Designing a minibinder for PqqA binding protein

The surface that the binder covers on PqqA binding protein, from Alphaproteobacteria, is mostly helical, with exposed leucines and isoleucines, several acidic side chains and a short loop beside a tyrosine.

The target sequence is: MSSPLPTPPVRVTEDDCPGFSRGYRLQHDRVREQWVIQAPERALLADPIAVAILQELDGQTRLGTVIDRLATRYEAPREQIATDVLALLSELTEKRILRL

The starting binder, 79 residues long, is: SSLALDRLTLRLMAYAVAKAGGDKKKAEEALNSFITMFRRAPKSKQEEHLKEFKEILEKSFDKLPEEVRKKIEEFLKEQ

Predicted structure:
Amino acid sequence: MSSPLPTPPVRVTEDDCPGFSRGYRLQHDRVREQWVIQAPERALLADPIAVAILQELDGQTRLGTVIDRLATRYEAPREQIATDVLALLSELTEKRILRL
Amino acid sequence: SSLALDRLTLRLMAYAVAKAGGDKKKAEEALNSFITMFRRAPKSKQEEHLKEFKEILEKSFDKLPEEVRKKIEEFLKEQ
């Protein structure tokens, strides 16, 4: 039995313009005062930072721009924010929640 | 279920506390958000998140309103 070559992980870069995959959208539940990612057969609770990022993902905005805005808004080191945002969005893209 | 955003969310909430300065309402909102998300994070990661929280606030702590500083100290003592 031979080991296959590792499949490259999904890499999201700052030049990508992510958007929601078909069947997913961000929804505000005003009765419970919480945000969810509405999936085809369930809803996933989204924390406030996830909401702030996801609201900007329109398929046409460079992720680098989103990272710049977050770093400015929170007066946070851009490098740390970029690392964490790229990791988050790679996870969401692997789960098919986002598309590049 | 929830997204696994613990590090990013906790870091940005800590920075929001730090930049609030004397604005009690902003500082309390950010601190409450931090504490809520902190308690949801896996126990195995909480010590690291707490260390990062303390580091982010190190230079700004004395600028925060007294009530907010006391809430932070109480939170830290409980951990």

The binder meets this surface mainly through its first helix. All structures and outcomes here are computed predictions, and none has been checked by experiment. Each step edits the incumbent, meaning the best design so far, and is compared with it. Edited residues always belong to the binder.

What is the predicted binding consequence of p.Leu3Pro? Improvement. Leu3, at the start of the first helix, has no steady partner. Proline just grazes target Glu91, while binder Ala4 gains contact with target Ala87. Proline is often well tolerated in a helix's first turn, so it may help by shaping this end. The edit is carried forward.

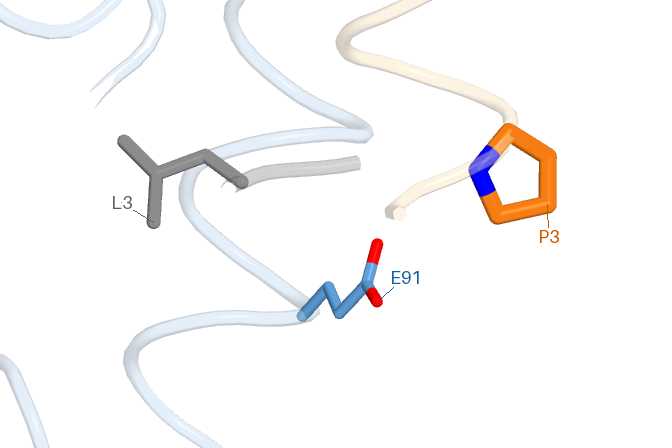
The p.Leu3Pro edit near target Glu91, with the old binder overlaid on the new pose, the old side chain gray, the new orange and target residues blue. Here and below, any dashes link polar atoms that lie close in one sampled model; the text follows the consensus of the predictions, so the two can differ.

Is p.Leu5Ile expected to enhance or reduce affinity? It is expected to reduce it. Both side chains, early in the first helix, rest against target Asp47, Ala50 and Leu88. Elsewhere, binder Asp6 comes close to the like-charged target Asp47, and binder Lys19 loses target Tyr74. Isoleucine's branching near the backbone may shift the helix unfavorably. Leu5 stays.

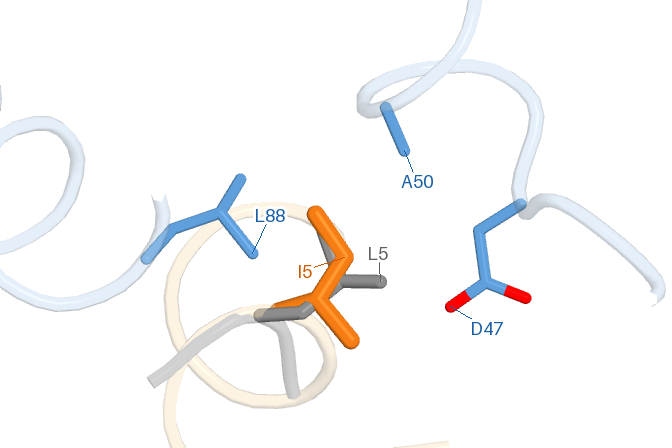
The p.Leu5Ile edit beside target Asp47, Ala50 and Leu88.

After p.Thr9Tyr, does the binder hold the target more or less avidly? Less avidly, the prediction suggests. Thr9, in the first helix, touches target Asp47 and Ile49 and hydrogen-bonds to the aspartate. Tyrosine keeps both neighbors but loses the bond, perhaps because its hydroxyl sits too far out. Binder Met13 also loses target Ile49. The incumbent stands.

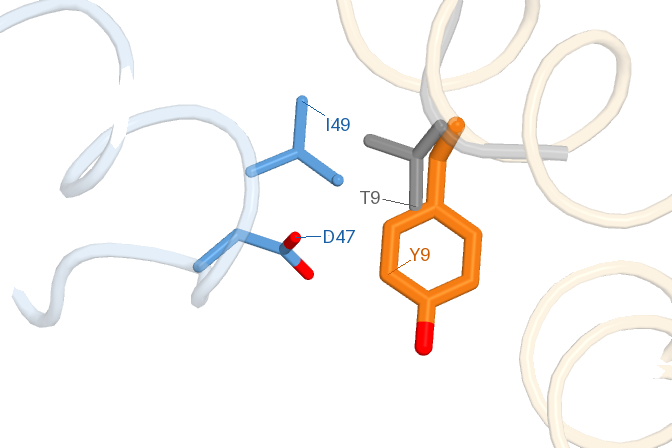
The p.Thr9Tyr edit beside target Asp47 and Ile49.

What verdict describes the modelled effect of p.Thr9Ser on binding? None. Serine packs less against target Asp47 but preserves the hydrogen bond to it, along with the contact with target Ile49. A small hydroxyl side chain seems to be enough here. With the two about level, Thr9 stays.

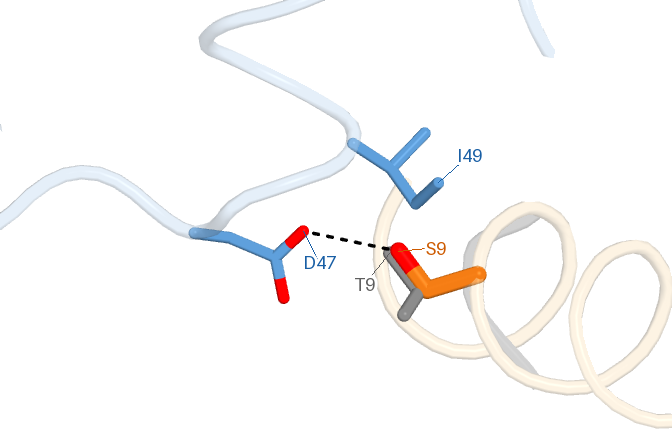
The p.Thr9Ser edit with target Asp47 and Ile49.

Should p.Lys19Val raise or lower affinity? It is expected to lower it sharply. Lys19, far along the first helix, lies against target Tyr74 and Glu75 and hydrogen-bonds to the backbone of target Arg73. The variant cannot be placed reliably on the target, plausibly because valine has neither the reach nor the side-chain donor. The edit is dropped.

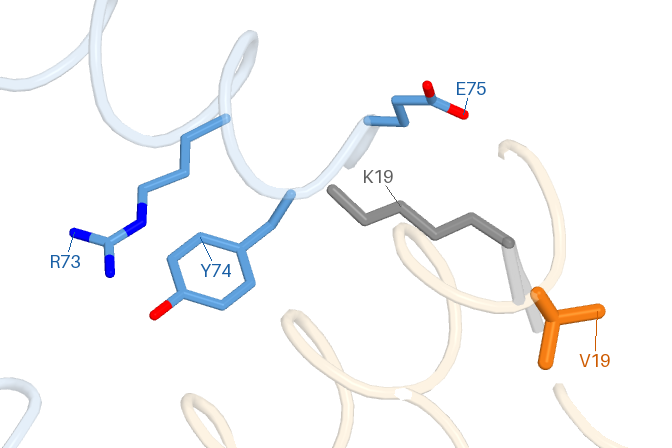
The p.Lys19Val variant overlaid on the earlier pose, with target Arg73, Tyr74 and Glu75.

With p.Leu5Val + p.Arg11Tyr + p.Leu12Met, is binding more or less avid? Far less avid, by prediction. In the incumbent's first helix, Leu5 meets target Asp47, Ala50 and Leu88, Arg11 forms a salt bridge with target Asp84, and Leu12 nestles among target Ile49, Tyr74 and Ile81. No dependable arrangement emerges for the variant. Lost charge and altered packing could both contribute, but no single edit can be blamed, and none is kept.

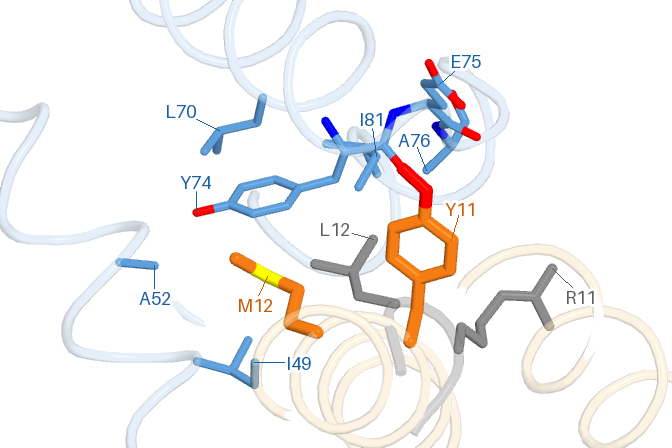
The p.Arg11Tyr + p.Leu12Met edits near target Ile49, Leu70, Tyr74 and Ile81.

What does p.Tyr15Asn mean for predicted binding? Decline, and a large one. Tyr15 extends from the first helix to cover target loop residues Ala76 and Pro77 and hydrogen-bond to target Gln80. Asparagine retains only the Ala76 contact, and is probably too short and polar to replace the ring. Tyr15 remains.

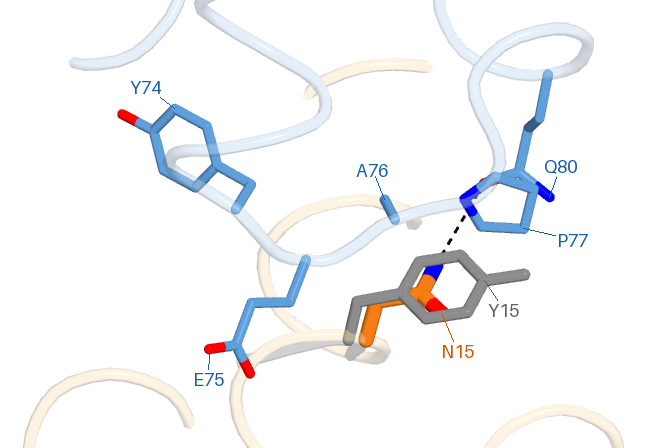
The p.Tyr15Asn edit near target Ala76, Pro77 and Gln80.

Is p.Leu8Phe + p.Arg11His + p.Leu12Met likely to be affinity-enhancing or affinity-reducing? It is expected to be reducing. Leu8, in the first helix, contacts target Ile49, Ile81, Asp84 and Val85; phenylalanine gains target Ile53 but gives up Ile81 and Val85. His11 hydrogen-bonds to target Gln80 and Asp84 without arginine's salt bridge, while Met12 keeps leucine's partners. The losses at positions 8 and 11 are plausible causes, though neither is isolated. The incumbent holds.

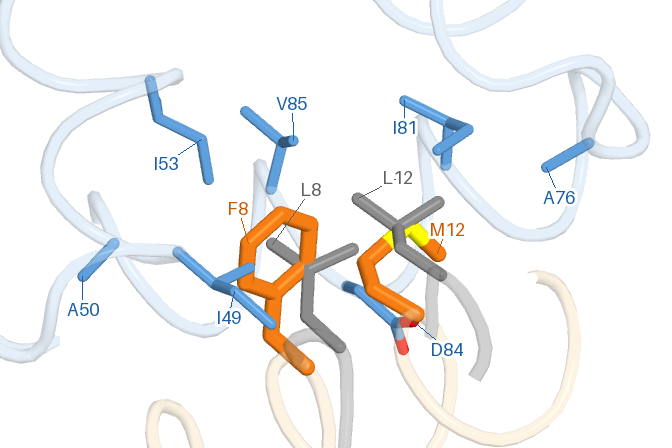
The p.Leu8Phe + p.Leu12Met edits among target Ile49, Ile53, Ile81, Asp84 and Val85.

Does p.Thr9Lys make the binder more or less avid? Less avid, in the model. Lysine replaces the hydrogen bond to target Asp47 with a salt bridge, yet binder Leu8, Met13 and Lys19 lose target Val85, Ile49 and Tyr74, respectively. As with tyrosine, a large side chain here seems to disturb packing elsewhere, even when its charge suits the target. Thr9 is retained.

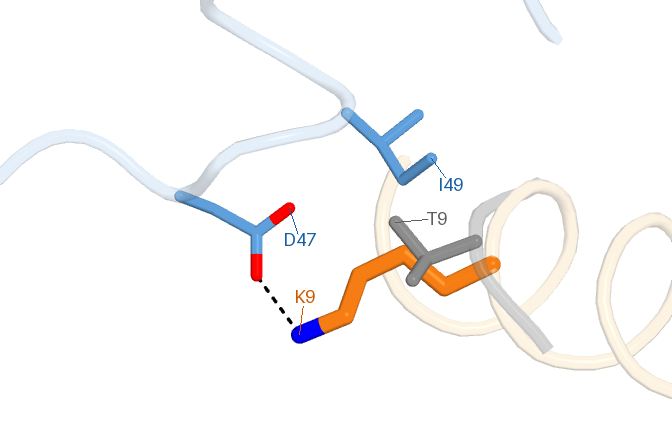
The p.Thr9Lys edit beside target Asp47 and Ile49.

Which word sums up the computed binding effect of p.Leu8Gly? Decline, a steep one. Glycine removes the side chain that spans target Ile49, Ile81, Asp84 and Val85, and the variant's position becomes uncertain. It probably leaves a hydrophobic gap and loosens the helix too. Leu8 stays.

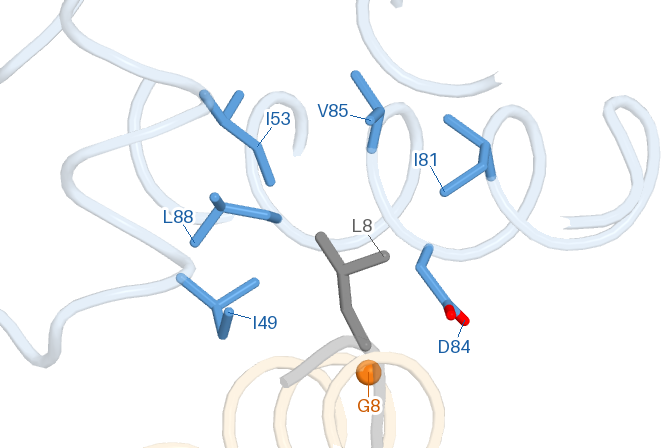
The p.Leu8Gly edit among target Ile49, Ile53, Ile81, Asp84, Val85 and Leu88.

Is p.Arg7Lys + p.Lys19Arg + p.Met37Val expected to enhance or reduce affinity? It is expected to enhance it. Lys7 only brushes target Asp84, against which Arg7 rests. Arg19 moves the hydrogen bond from the target backbone at Arg73 to that at Glu75. In the second helix, Val37 loses methionine's faint touch on target Asp47, while binder Arg40 gains a salt bridge to that aspartate. This bridge may help, but the step cannot assign credit. All three edits are carried forward.

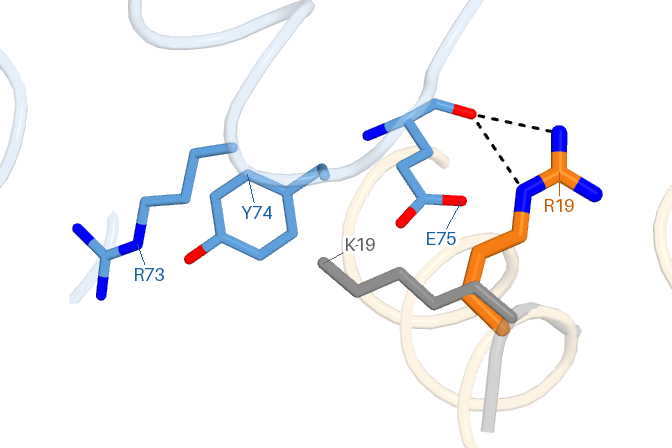
The p.Lys19Arg edit beside target Arg73, Tyr74 and Glu75.

After p.Arg19Lys, is the target bound more or less avidly? Apparently neither; predicted binding looks about unchanged. Lysine returns the hydrogen bond from the backbone of target Glu75 to that of Arg73 and regains target Tyr74. Either long, positive donor seems to serve, which suggests that the previous gain owes more to position 7, position 37 or both. Arg19 stays.

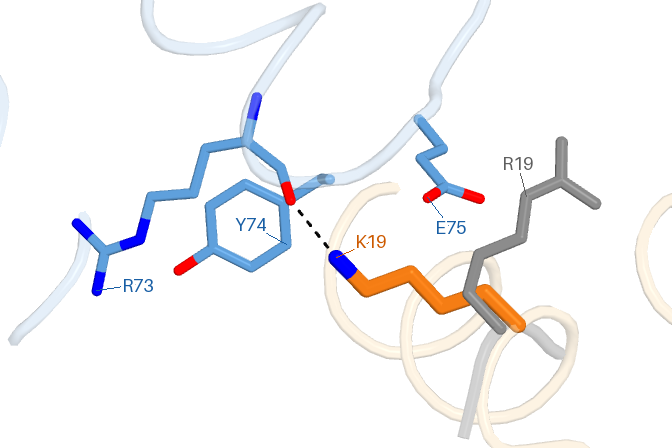
The p.Arg19Lys edit with target Arg73, Tyr74 and Glu75.

What is the predicted result of p.Met13Ala for binding? Improvement. Met13, in the first helix, leans on target Ile49 and Tyr74, whereas alanine scarcely reaches Ile49. Binder Leu8 trades target Ile49 for Ile53, and binder Ala4 leaves target Ala87 for Glu91, adding a backbone hydrogen bond. A smaller, helix-favoring residue may let the whole helix settle better. This variant becomes the incumbent.

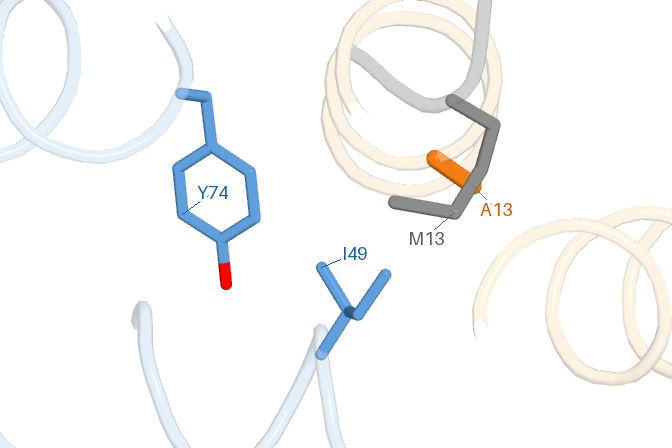
The p.Met13Ala edit beside target Ile49 and Tyr74.

Should p.Lys7Glu strengthen or weaken affinity? It is expected to weaken it greatly. In the incumbent, Lys7 of the first helix lies against target Asp84. With glutamate, no trustworthy placement is found. Repulsion between the acids is a reasonable inference, since both arginine and lysine are accommodated here. Lys7 is kept.

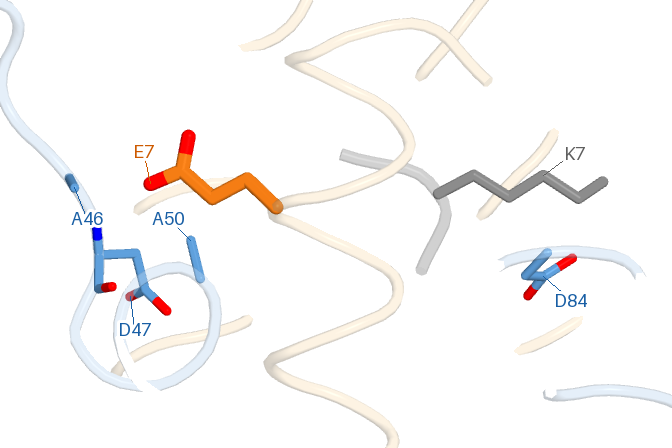
The p.Lys7Glu variant overlaid on the earlier pose, with target Ala46, Asp47, Ala50 and Asp84.

Following p.Tyr15Ala, is binding more or less avid? Less avid, as modelled. Alanine merely skims target Tyr74 and Ala76, losing tyrosine's contact with target Pro77 and its bond to Gln80. Binder Leu8 and Leu12 also part from target Ile81, so the ring may help seat the neighboring leucines. The incumbent is unchanged.

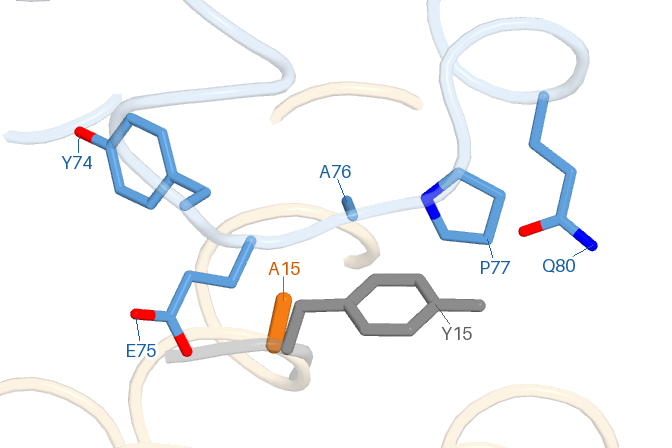
The p.Tyr15Ala edit near target Tyr74, Ala76, Pro77 and Gln80.

What verdict captures the predicted binding effect of p.Leu12Arg? Decline, and a severe one. Leu12 sits among target Ile49, Ile53, Tyr74 and Ile81, and the arginine variant has no reliable docked position. Burying a charge among these largely nonpolar side chains is probably too costly. Leu12 stays.

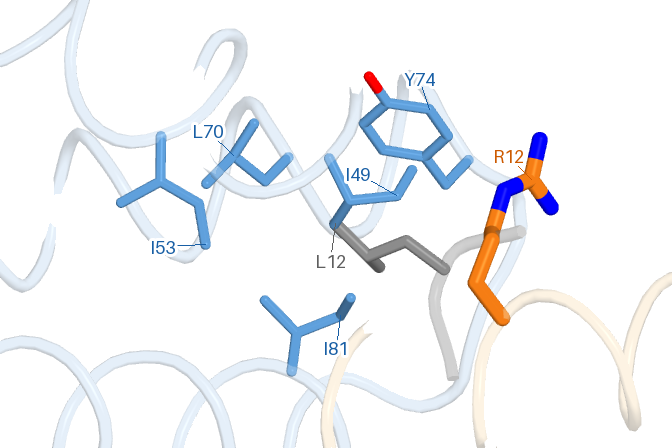
The p.Leu12Arg edit among target Ile49, Ile53, Leu70, Tyr74 and Ile81.

Is p.Pro3Lys + p.Leu5Phe + p.Arg11Ser likely to enhance or reduce affinity? A reduction is expected. Lys3, like proline, hardly meets target Glu91. Phe5 adds target Ile53 and Leu54 to leucine's contacts. Ser11 keeps a hydrogen bond to target Gln80 but loses the salt bridge to Asp84. New bridges from binder Lys7 and Arg40 to target Asp84 and Asp47, respectively, do not rescue the design. Losing Arg11 may matter, but the edits are not separated, and none is kept.

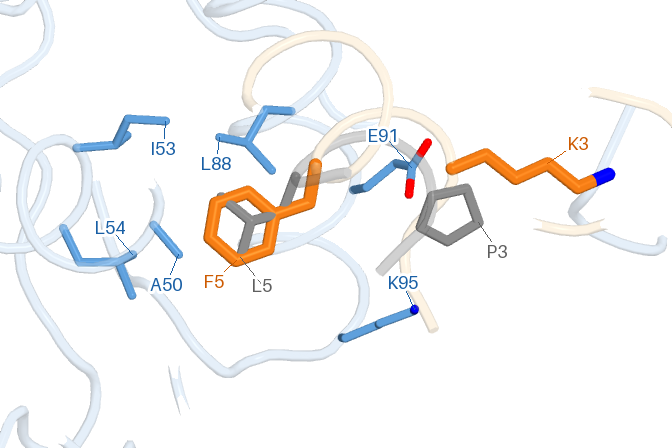
The p.Pro3Lys + p.Leu5Phe edits near target Ala50, Ile53, Leu54, Leu88, Glu91 and Lys95.

The best design overall carries p.Leu3Pro + p.Arg7Lys + p.Met13Ala + p.Lys19Arg + p.Met37Val. It is predicted to bind far better than the start, and its interface is modelled with confidence.

Its sequence is: SSPALDKLTLRLAAYAVARAGGDKKKAEEALNSFITVFRRAPKSKQEEHLKEFKEILEKSFDKLPEEVRKKIEEFLKEQ

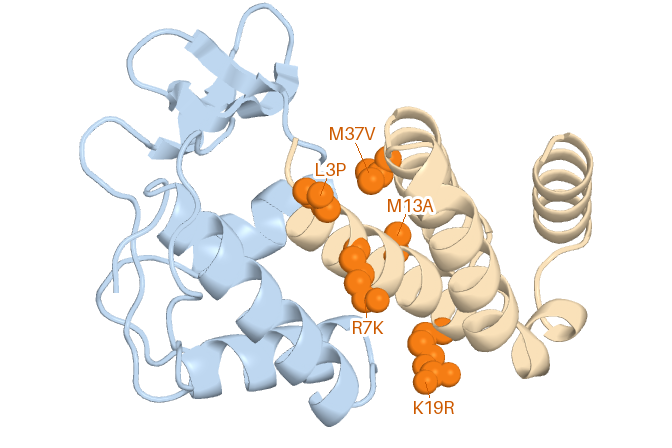
The whole final complex, with the target pale blue, the binder pale orange and side chains that differ from the start as orange spheres.

The predictions favor a binder helix that lays Leu5, Leu8 and Leu12 along the target's hydrophobic strip, from Leu88 and Ala50 past Ile53 and Ile81 to Tyr74. Beside these, they favor binder Tyr15 over the target's Ala76 and Pro77, and positive side chains at binder positions 7 and 11 near target Asp84, although Arg11 is only ever changed in combination. Binder position 19 suits lysine or arginine, which can reach the target backbone. Position 9 suits threonine or serine, position 13 alanine and position 3 proline.

The predictions argue against isoleucine at binder position 5, an acid at 7, glycine at 8, bulk at 9, a buried charge at 12 and short side chains at 15 or 19. They reward a well-seated helix, it appears, more than any one added contact.